# Stepwise changes to a nanobody against a Thermus SWIM-type domain protein

An arginine stands out at the binding site of this target, a SWIM-type domain-containing protein from Thermus. It sits on a strand beside a hydrophobic patch and offers a binder both a charged tip and a long nonpolar stem.

Target sequence: MPLKERLFQTLSKLEKAKALLGKVHPVAGMDGIFVVESEAQPGKRYLVDLEAETCTCPAYAQGKTRPCKHQVAVVLSLWLREKRERAQARTEARAAERPVA

Starting binder, a 126-residue nanobody: QVQLVESGGGLVQAGGSLRLSCAASGNIRYVDQTGWYRQTPGSQRELVATIDDTNYDYAGNTNYVDSVKGRFTISGDNAKNTVYLQMSSLKPEDTAVYYCNLLVNLGDYTTYALYWGQGTQVTVSS

Predicted complex (target, then binder):
């Protein structure tokens, strides 16, 4: 598959994952396991295990899409959180730098 | 505190059937999903089947991996707080330790807890 097509598929999956960012939830006491709300079936929820690299959604279970958009959404939500935390630490460090003179 | 106990595993000939049970006890509220998983030595635990929700009467709330579709059926009995995995047409490749889990909502729809059973061995002889 040509490079452009491979990258478009990746970008499309990332776009679908962005729509799920508010729908990613932690599991208490388990750092690598998350719940993701289904967009297609309201009320349905899928379990994503980052260490096992699995998702309980039909697309993943049937081998149709791996990684599935739910796995990407979990990773994206963690990546964005880390970016915000680093940016906030830089802002706090700048605020703490006060000229003495 | 929630405890899960699997039972019903054992040795069975290829083509045979078994029914696994997953009995839940303790402070069980807001069940979101129950699932069956299996694991062979040296491999990651893999999904087998899930059944969504607090209403086990809804057949449309099930999901299966392709390798077990048409052979395995997940079901539940709310009165007994028990979920079942009916396995038929068993194959040697179904040999594994089978685990159930229970996903519960902690009341705010944004935080969940997950509980696992201890596992039950299923061995399918050729």
């Amino acid at each position: 598959m040509p490079l452009k097509e491979r990258l478009f598929q990746t970008l499309s999956k990332l776009e679908k994952a962005k729509a799920l960012l508010g729908k990613v939830h932690p599991v208490a006491g388990m750092d690598g396991i998350f719940v993701v709300e289904s967009e297609a079936q309201p009320g349905k929820r899928y379990l994503v295990d980052l260490e096992a690299e699995t998702c309980t959604c039909p697309a993943y279970a049937q081998g149709k899409t791996r990684p599935c958009k739910h796995q990407v959404a979990v990773v994206l939500s963690l990546w964005l959180r880390e970016k915000r935390e680093r940016a906030q630490a830089r802002t706090e460090a700048r605020a703490a730098e006060r000229p003495v003179a | 505190q929630v405890q899960l106990v699997e039972s019903g595993g054992g040795l069975v000939q290829a083509g045979g059937s078994l029914r696994l049970s997953c009995a839940a006890s303790g402070n069980i509220r807001y069940v979101d999903q129950t699932g069956w998983y299996r694991q062979t030595p040296g491999s990651q635990r893999e999904l087998v089947a899930t059944i969504d929700d607090t209403n086990y009467d809804y057949a449309g709330n099930t999901n299966y991996v392709d390798s077990v579709k048409g052979r395995f059926t997940i079901s539940g009995d709310n009165a007994k707080n028990t979920v079942y995995l009916q396995m038929s047409s068993l194959k040697p490749e179904d040999t594994a330790v089978y685990y159930c889990n229970l996903l519960v909502n902690l009341g705010d729809y944004t935080t969940y807890a997950l509980y696992w059973g201890q596992g039950t061995q299923v061995t399918v002889s050729s």

All structures and binding outcomes here are computed, and none has been checked by experiment. Numbering runs sequentially along each chain and follows no antibody scheme.

The arginine is target Arg45, which the starting binder approaches with CDR1 and CDR3. CDR3 also covers the target's Met30, Ile33, Val35 and Leu47, while CDR2 and the framework meet the region around target Thr56. Each step makes a change to the running best, initially the starting design.

1. The change p.Leu103Asp replaces a CDR3 leucine that rests against target Val35 and Leu47. Applied to this binder, it yields a far looser predicted binder. No reliable pose emerges, probably because a carboxylate cannot reproduce leucine's fit against two nonpolar side chains. Leu103 stays.

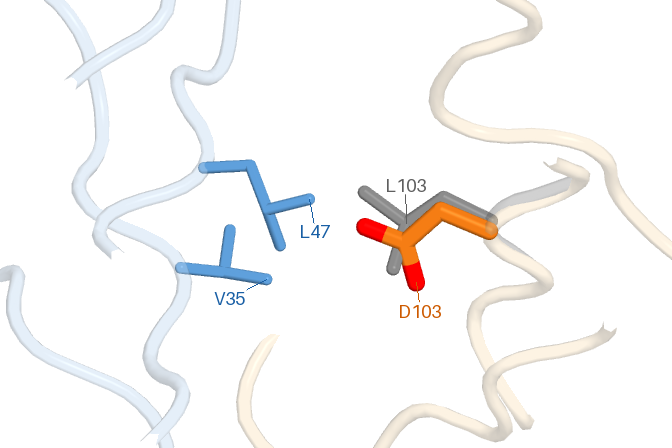
Close-up of p.Leu103Asp laid onto the earlier pose, with the old side chain gray, the new one orange, and target Val35 and Leu47 blue. These views use one predicted model apiece and draw its polar contacts as dashes; some don't hold up in repeat predictions, and the text doesn't count them.

2. In CDR1, p.Gln33Met replaces a glutamine that hydrogen-bonds to the backbone of target Arg45. For predicted binding, the change is beneficial. Methionine gives up that bond and lies against target Thr56, suggesting that nonpolar contact is a useful trade in this setting. The variant becomes the running best.

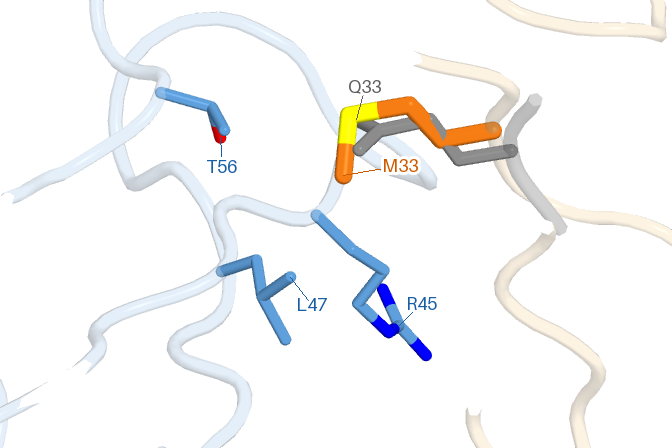
The p.Gln33Met change with target Arg45, Leu47 and Thr56.

3. The change p.Tyr109Pro alters a CDR3 tyrosine that only grazes target His25 and Arg45. In a word, the prediction is neutral. Proline still brushes Arg45, while binder Asp52 loses its packing against target Lys44. The ring appears to contribute little, and the change is not kept.

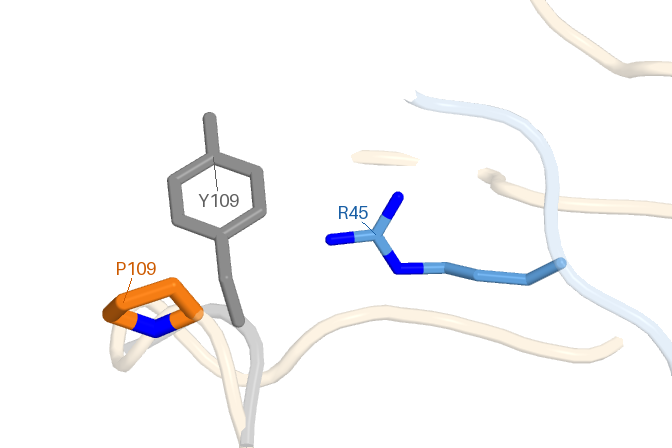
The p.Tyr109Pro change beside target Arg45.

4. With p.Leu103Phe, an aromatic ring replaces the leucine lying on target Val35 and Leu47. Computed against the running best, the outcome is strongly negative for binding. The binder cannot be placed with confidence. Phenylalanine is also hydrophobic, so its size or shape is the likely problem.

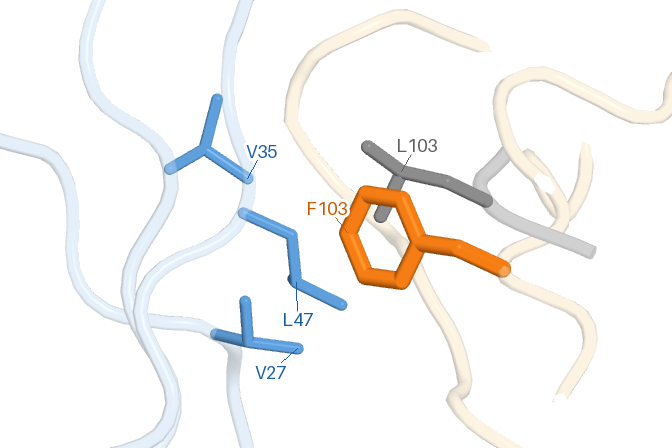
The p.Leu103Phe change with target Val27, Val35 and Leu47.

5. In CDR3, p.Leu114Ile swaps in an isomer of the leucine that contacts target Met30, Ile33 and Leu47. I'd call it a predicted loser, by a wide margin. Isoleucine keeps Met30 and Leu47 but trades Ile33 for target Val27, and binder Asp52 loses its packing against target Lys44. Branching closer to the backbone may seat the side chain less well.

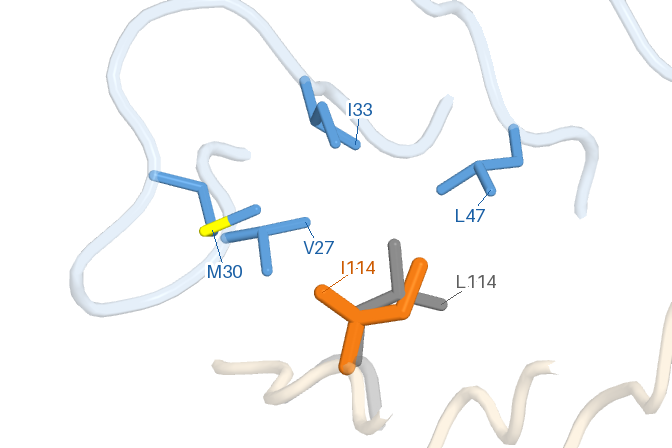
The p.Leu114Ile change among target Val27, Met30, Ile33 and Leu47.

6. The change p.Asp32Leu removes a CDR1 aspartate that forms a salt bridge with target Arg45 in the starting design but hardly reaches it in the running best. Computationally, this variant binds more favorably. Leucine settles against Arg45, plausibly using its nonpolar stem, at little cost because the salt bridge is already gone. The running best now carries Leu32 and Met33.

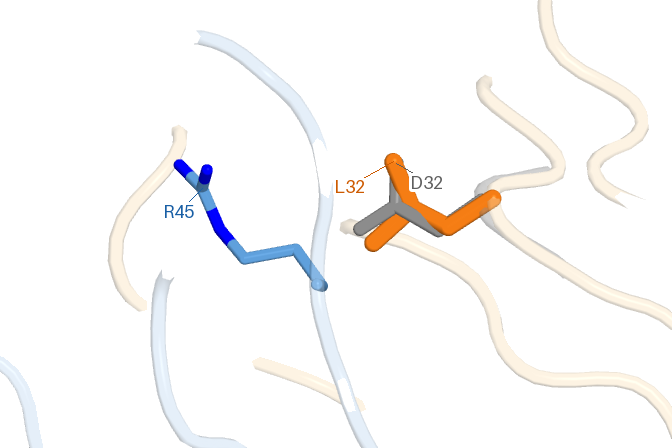
The p.Asp32Leu change beside target Arg45.

7. In CDR3, p.Tyr112Leu replaces a tyrosine that nestles against target His25, Val35 and Arg45, hydrogen-bonds to Arg45, and shares a backbone hydrogen bond with target Ala28. The change yields a much looser binder in the prediction. No dependable pose results, suggesting that leucine cannot stand in for the flat ring and its hydroxyl.

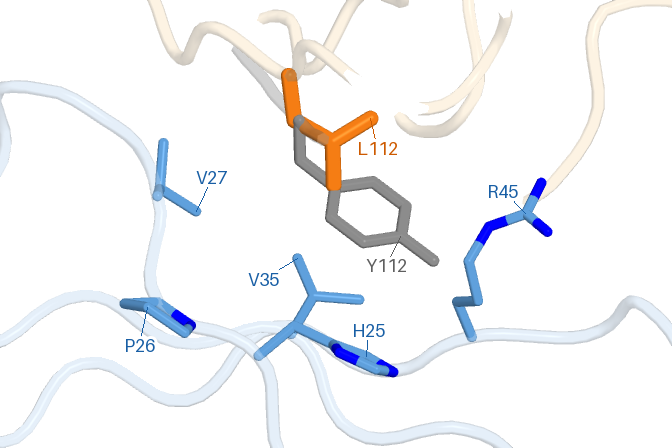
The p.Tyr112Leu change with target His25, Pro26, Val27, Val35 and Arg45.

8. The change p.Tyr112Arg puts a flexible, positive side chain where the ring meets target His25, Val35 and Arg45. For modelled binding, it is very harmful. The binder shifts, and Arg112 instead touches target Glu85 and forms a salt bridge with Glu92. Binder Met33 and Gln44 lose their contacts with target Thr56 and Ala52, and binder Asp52 loses its salt bridge with target Lys44. The new charge pair apparently cannot repay those losses.

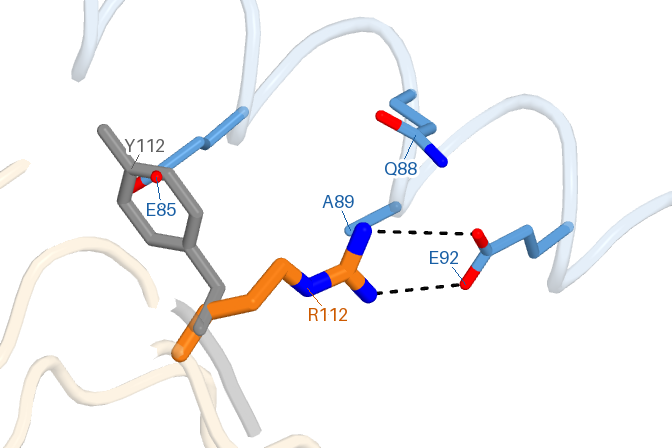
The p.Tyr112Arg change, with the old binder laid onto the new pose, near target Glu85, Gln88, Ala89 and Glu92.

9. With p.Tyr112Ser, the binder keeps a hydroxyl but drops the ring that contacts target His25, Val35 and Arg45. Summed up briefly, the prediction is much worse. There is no trustworthy pose. Serine is probably too short either to cover that surface or to put its hydroxyl where tyrosine does.

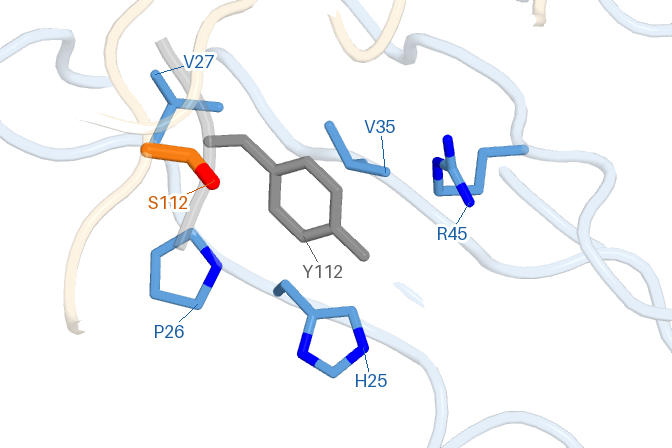
The p.Tyr112Ser change with target His25, Pro26, Val27, Val35 and Arg45.

10. The change p.Leu114Tyr brings a ring to the position touching target Met30, Ile33 and Leu47. Against the running best, the computed outcome is sharply negative. The complex has no convincing arrangement, and a likely reason is that tyrosine is too large and rigid for the space leucine fills.

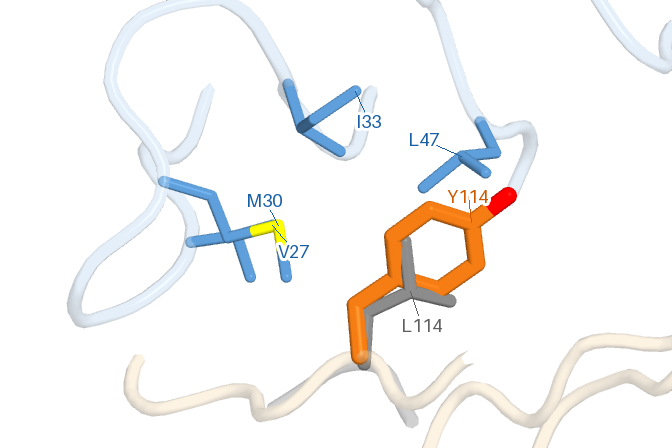
The p.Leu114Tyr change among target Val27, Met30, Ile33 and Leu47.

11. At the same position, p.Leu114Arg offers a charge to target Met30, Ile33 and Leu47 in place of leucine. I'd call this a heavy loser for predicted binding. No credible pose is found. Arginine's tip needs water or polar partners, which this patch presumably cannot supply.

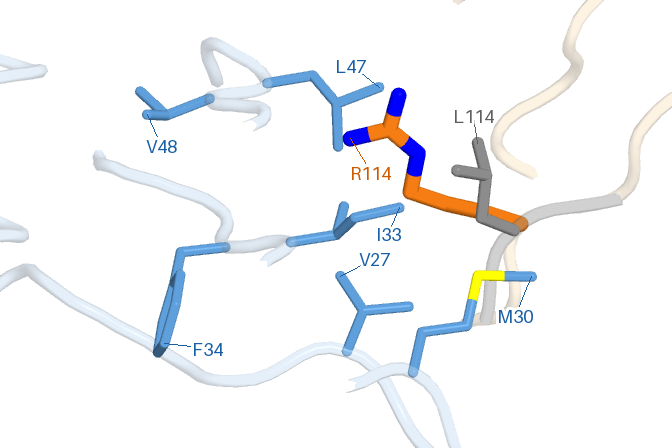
The p.Leu114Arg change laid onto the earlier pose, with target Val27, Met30, Ile33, Phe34, Leu47 and Val48.

12. In CDR3, p.Thr110Ile replaces a threonine in glancing contact with target His25. Computationally, the variant binds comparably to the running best. Isoleucine makes fuller contact with His25, but an added contact need not improve an interface. Thr110 stays.

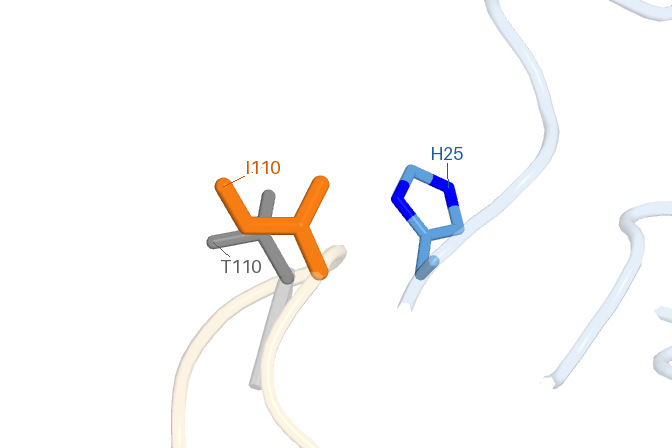
The p.Thr110Ile change beside target His25.

13. The change p.Leu103Ile moves the branch point of a side chain that, in the running best, leans on target Val35. It yields a far looser predicted binder, with no reliable pose. Size and hydrophobicity are nearly unchanged, so the position seems to depend on leucine's particular shape.

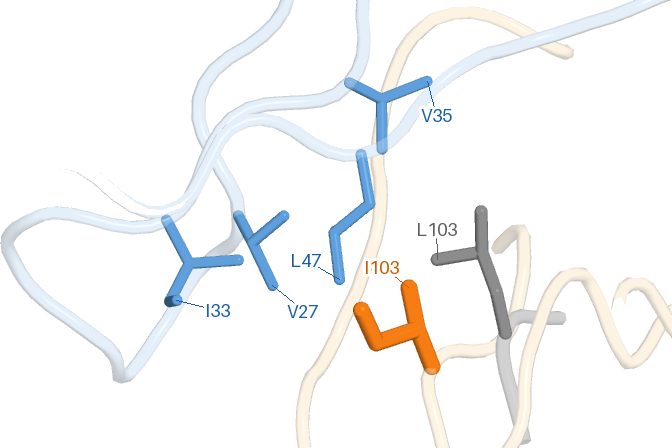
The p.Leu103Ile change with target Val27, Ile33, Val35 and Leu47.

14. With p.Leu103Arg, a long, basic side chain replaces the leucine against target Val35. For predicted binding, the change is severely harmful. The binder's placement is uncertain, and both length and charge probably conflict with this nonpolar surface.

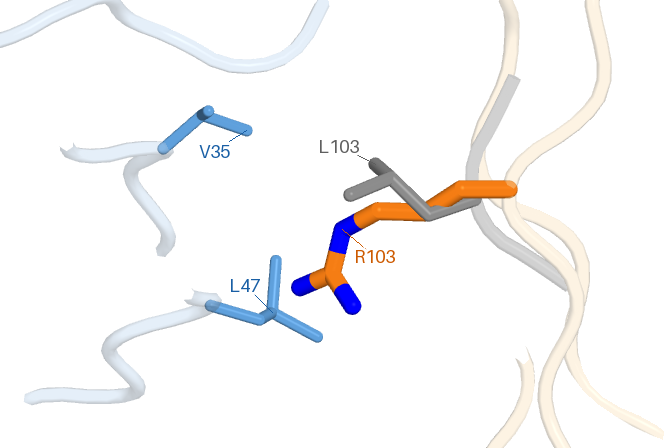
The p.Leu103Arg change laid onto the earlier pose, with target Val35 and Leu47.

15. At the base of CDR3, p.Asn101Lys replaces an asparagine that just brushes target Leu47. In short, the prediction is far worse. No dependable pose remains, and the slight original contact does not explain so large an effect. There may be no room for a longer, charged side chain.

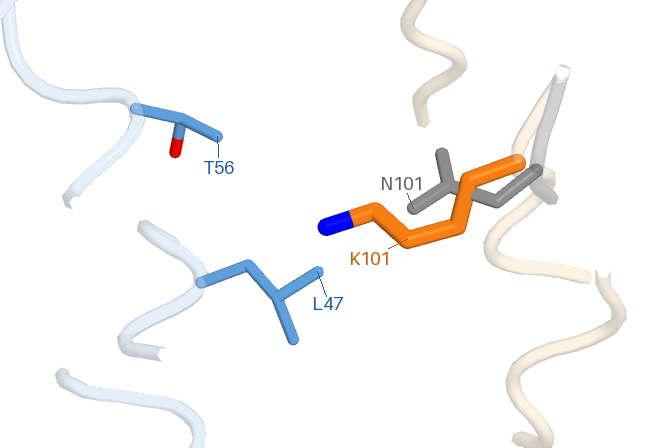
The p.Asn101Lys change laid onto the earlier pose, with target Leu47 and Thr56.

16. The change p.Asn101Arg replaces the same asparagine, at the edge of target Leu47, with a residue rich in hydrogen-bond donors. The computed outcome is strongly negative relative to the running best. Again the binder finds no convincing placement, consistent with a position that rejects long, positive side chains.

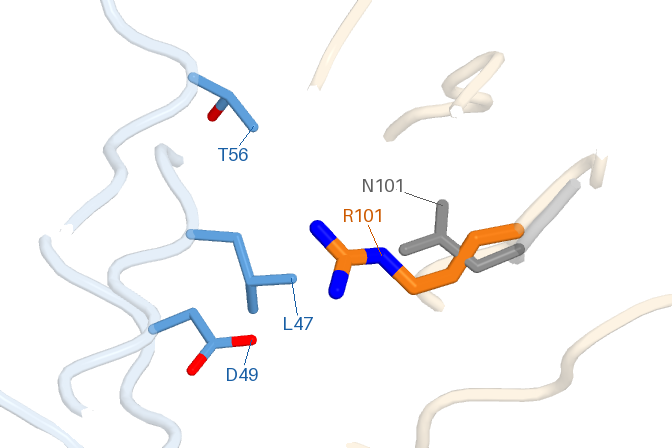
The p.Asn101Arg change with target Leu47, Asp49 and Thr56.

17. In CDR2, p.Thr50Ile enlarges a threonine that sits against target Thr56 and removes its hydroxyl. I'd call it a loser by a long way in the prediction. Isoleucine still touches Thr56 and binder Met33 gains contact with target Tyr46, but binder Asn63 loses its hydrogen bond to the backbone of target Cys57. The extra bulk may disturb that neighboring bond.

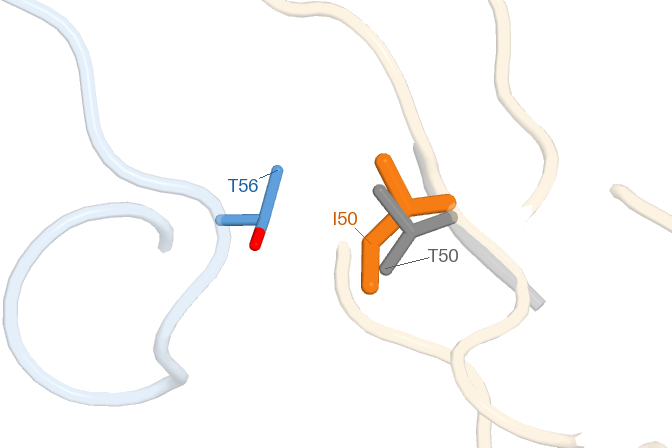
The p.Thr50Ile change beside target Thr56.

18. The change p.Leu114Met puts an unbranched, nonpolar side chain where leucine meets target Met30, Ile33 and Leu47. Computationally, it binds less favorably than the running best, though the loss is smaller than with the other replacements here. Like isoleucine, methionine trades Ile33 for target Val27, hinting that the Ile33 contact matters. Other contacts rearrange too, which blurs the cause. For example, binder Asp66 gains a salt bridge with target Arg66, while binder Met33 and Leu47 both leave target Thr56.

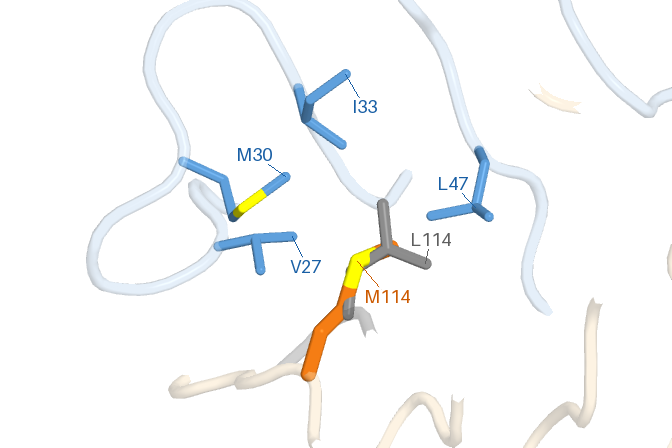
The p.Leu114Met change among target Val27, Met30, Ile33 and Leu47.

19. In CDR1, p.Met33Gln restores the original glutamine in place of the methionine touching target Thr56. It yields a binder predicted to be about equivalent to the running best. Glutamine regains its hydrogen bond to the backbone of target Arg45 and both touches and hydrogen-bonds to Thr56, while binder Asn61 gains contact with target Lys44. With Leu32 present, methionine's earlier advantage is no longer evident, perhaps because these polar contacts compensate. Met33 stays.

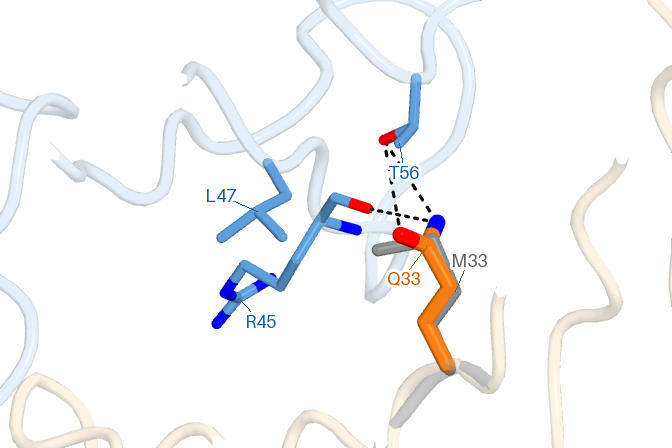
The p.Met33Gln change with target Arg45, Leu47 and Thr56.

The overall best design is the one from step 6, carrying p.Asp32Leu and p.Gln33Met. It is predicted to bind far better than the starting design, with moderate confidence in the modelled interface.

Final sequence: QVQLVESGGGLVQAGGSLRLSCAASGNIRYVLMTGWYRQTPGSQRELVATIDDTNYDYAGNTNYVDSVKGRFTISGDNAKNTVYLQMSSLKPEDTAVYYCNLLVNLGDYTTYALYWGQGTQVTVSS

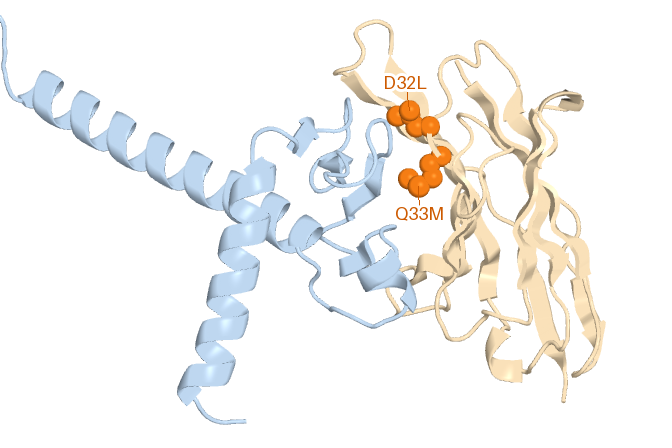
The whole final complex, with the target pale blue, the binder pale orange, and the changed side chains Leu32 and Met33 as orange spheres.

For this target, the predictions favor a closely fitted CDR3. Binder Leu103 rests on target Val35, binder Leu114 covers target Met30, Ile33 and Leu47, and binder Tyr112 lies against target His25, Val35 and Arg45 while hydrogen-bonding to the arginine. Every replacement tried at these positions lowers predicted binding, even isoleucine for leucine.

Around that core, the predictions favor leucine over aspartate at binder position 32, facing target Arg45. Alongside it, either methionine or glutamine at position 33 serves against target Thr56. Binder Thr50 is preferred to isoleucine, while the changes tried at 109 and 110 make little difference. The salt bridge from binder Asp52 to target Lys44 and the hydrogen bonds from binder Asn63 to the target backbone also support the modelled interface, though no step tests them directly.

The predictions argue against charged or aromatic residues at binder positions 103 and 114, long positive residues at 101, and loss of the tyrosine at 112. They favor keeping those CDR3 side chains as they are and adding nonpolar contact from CDR1 at the target's arginine.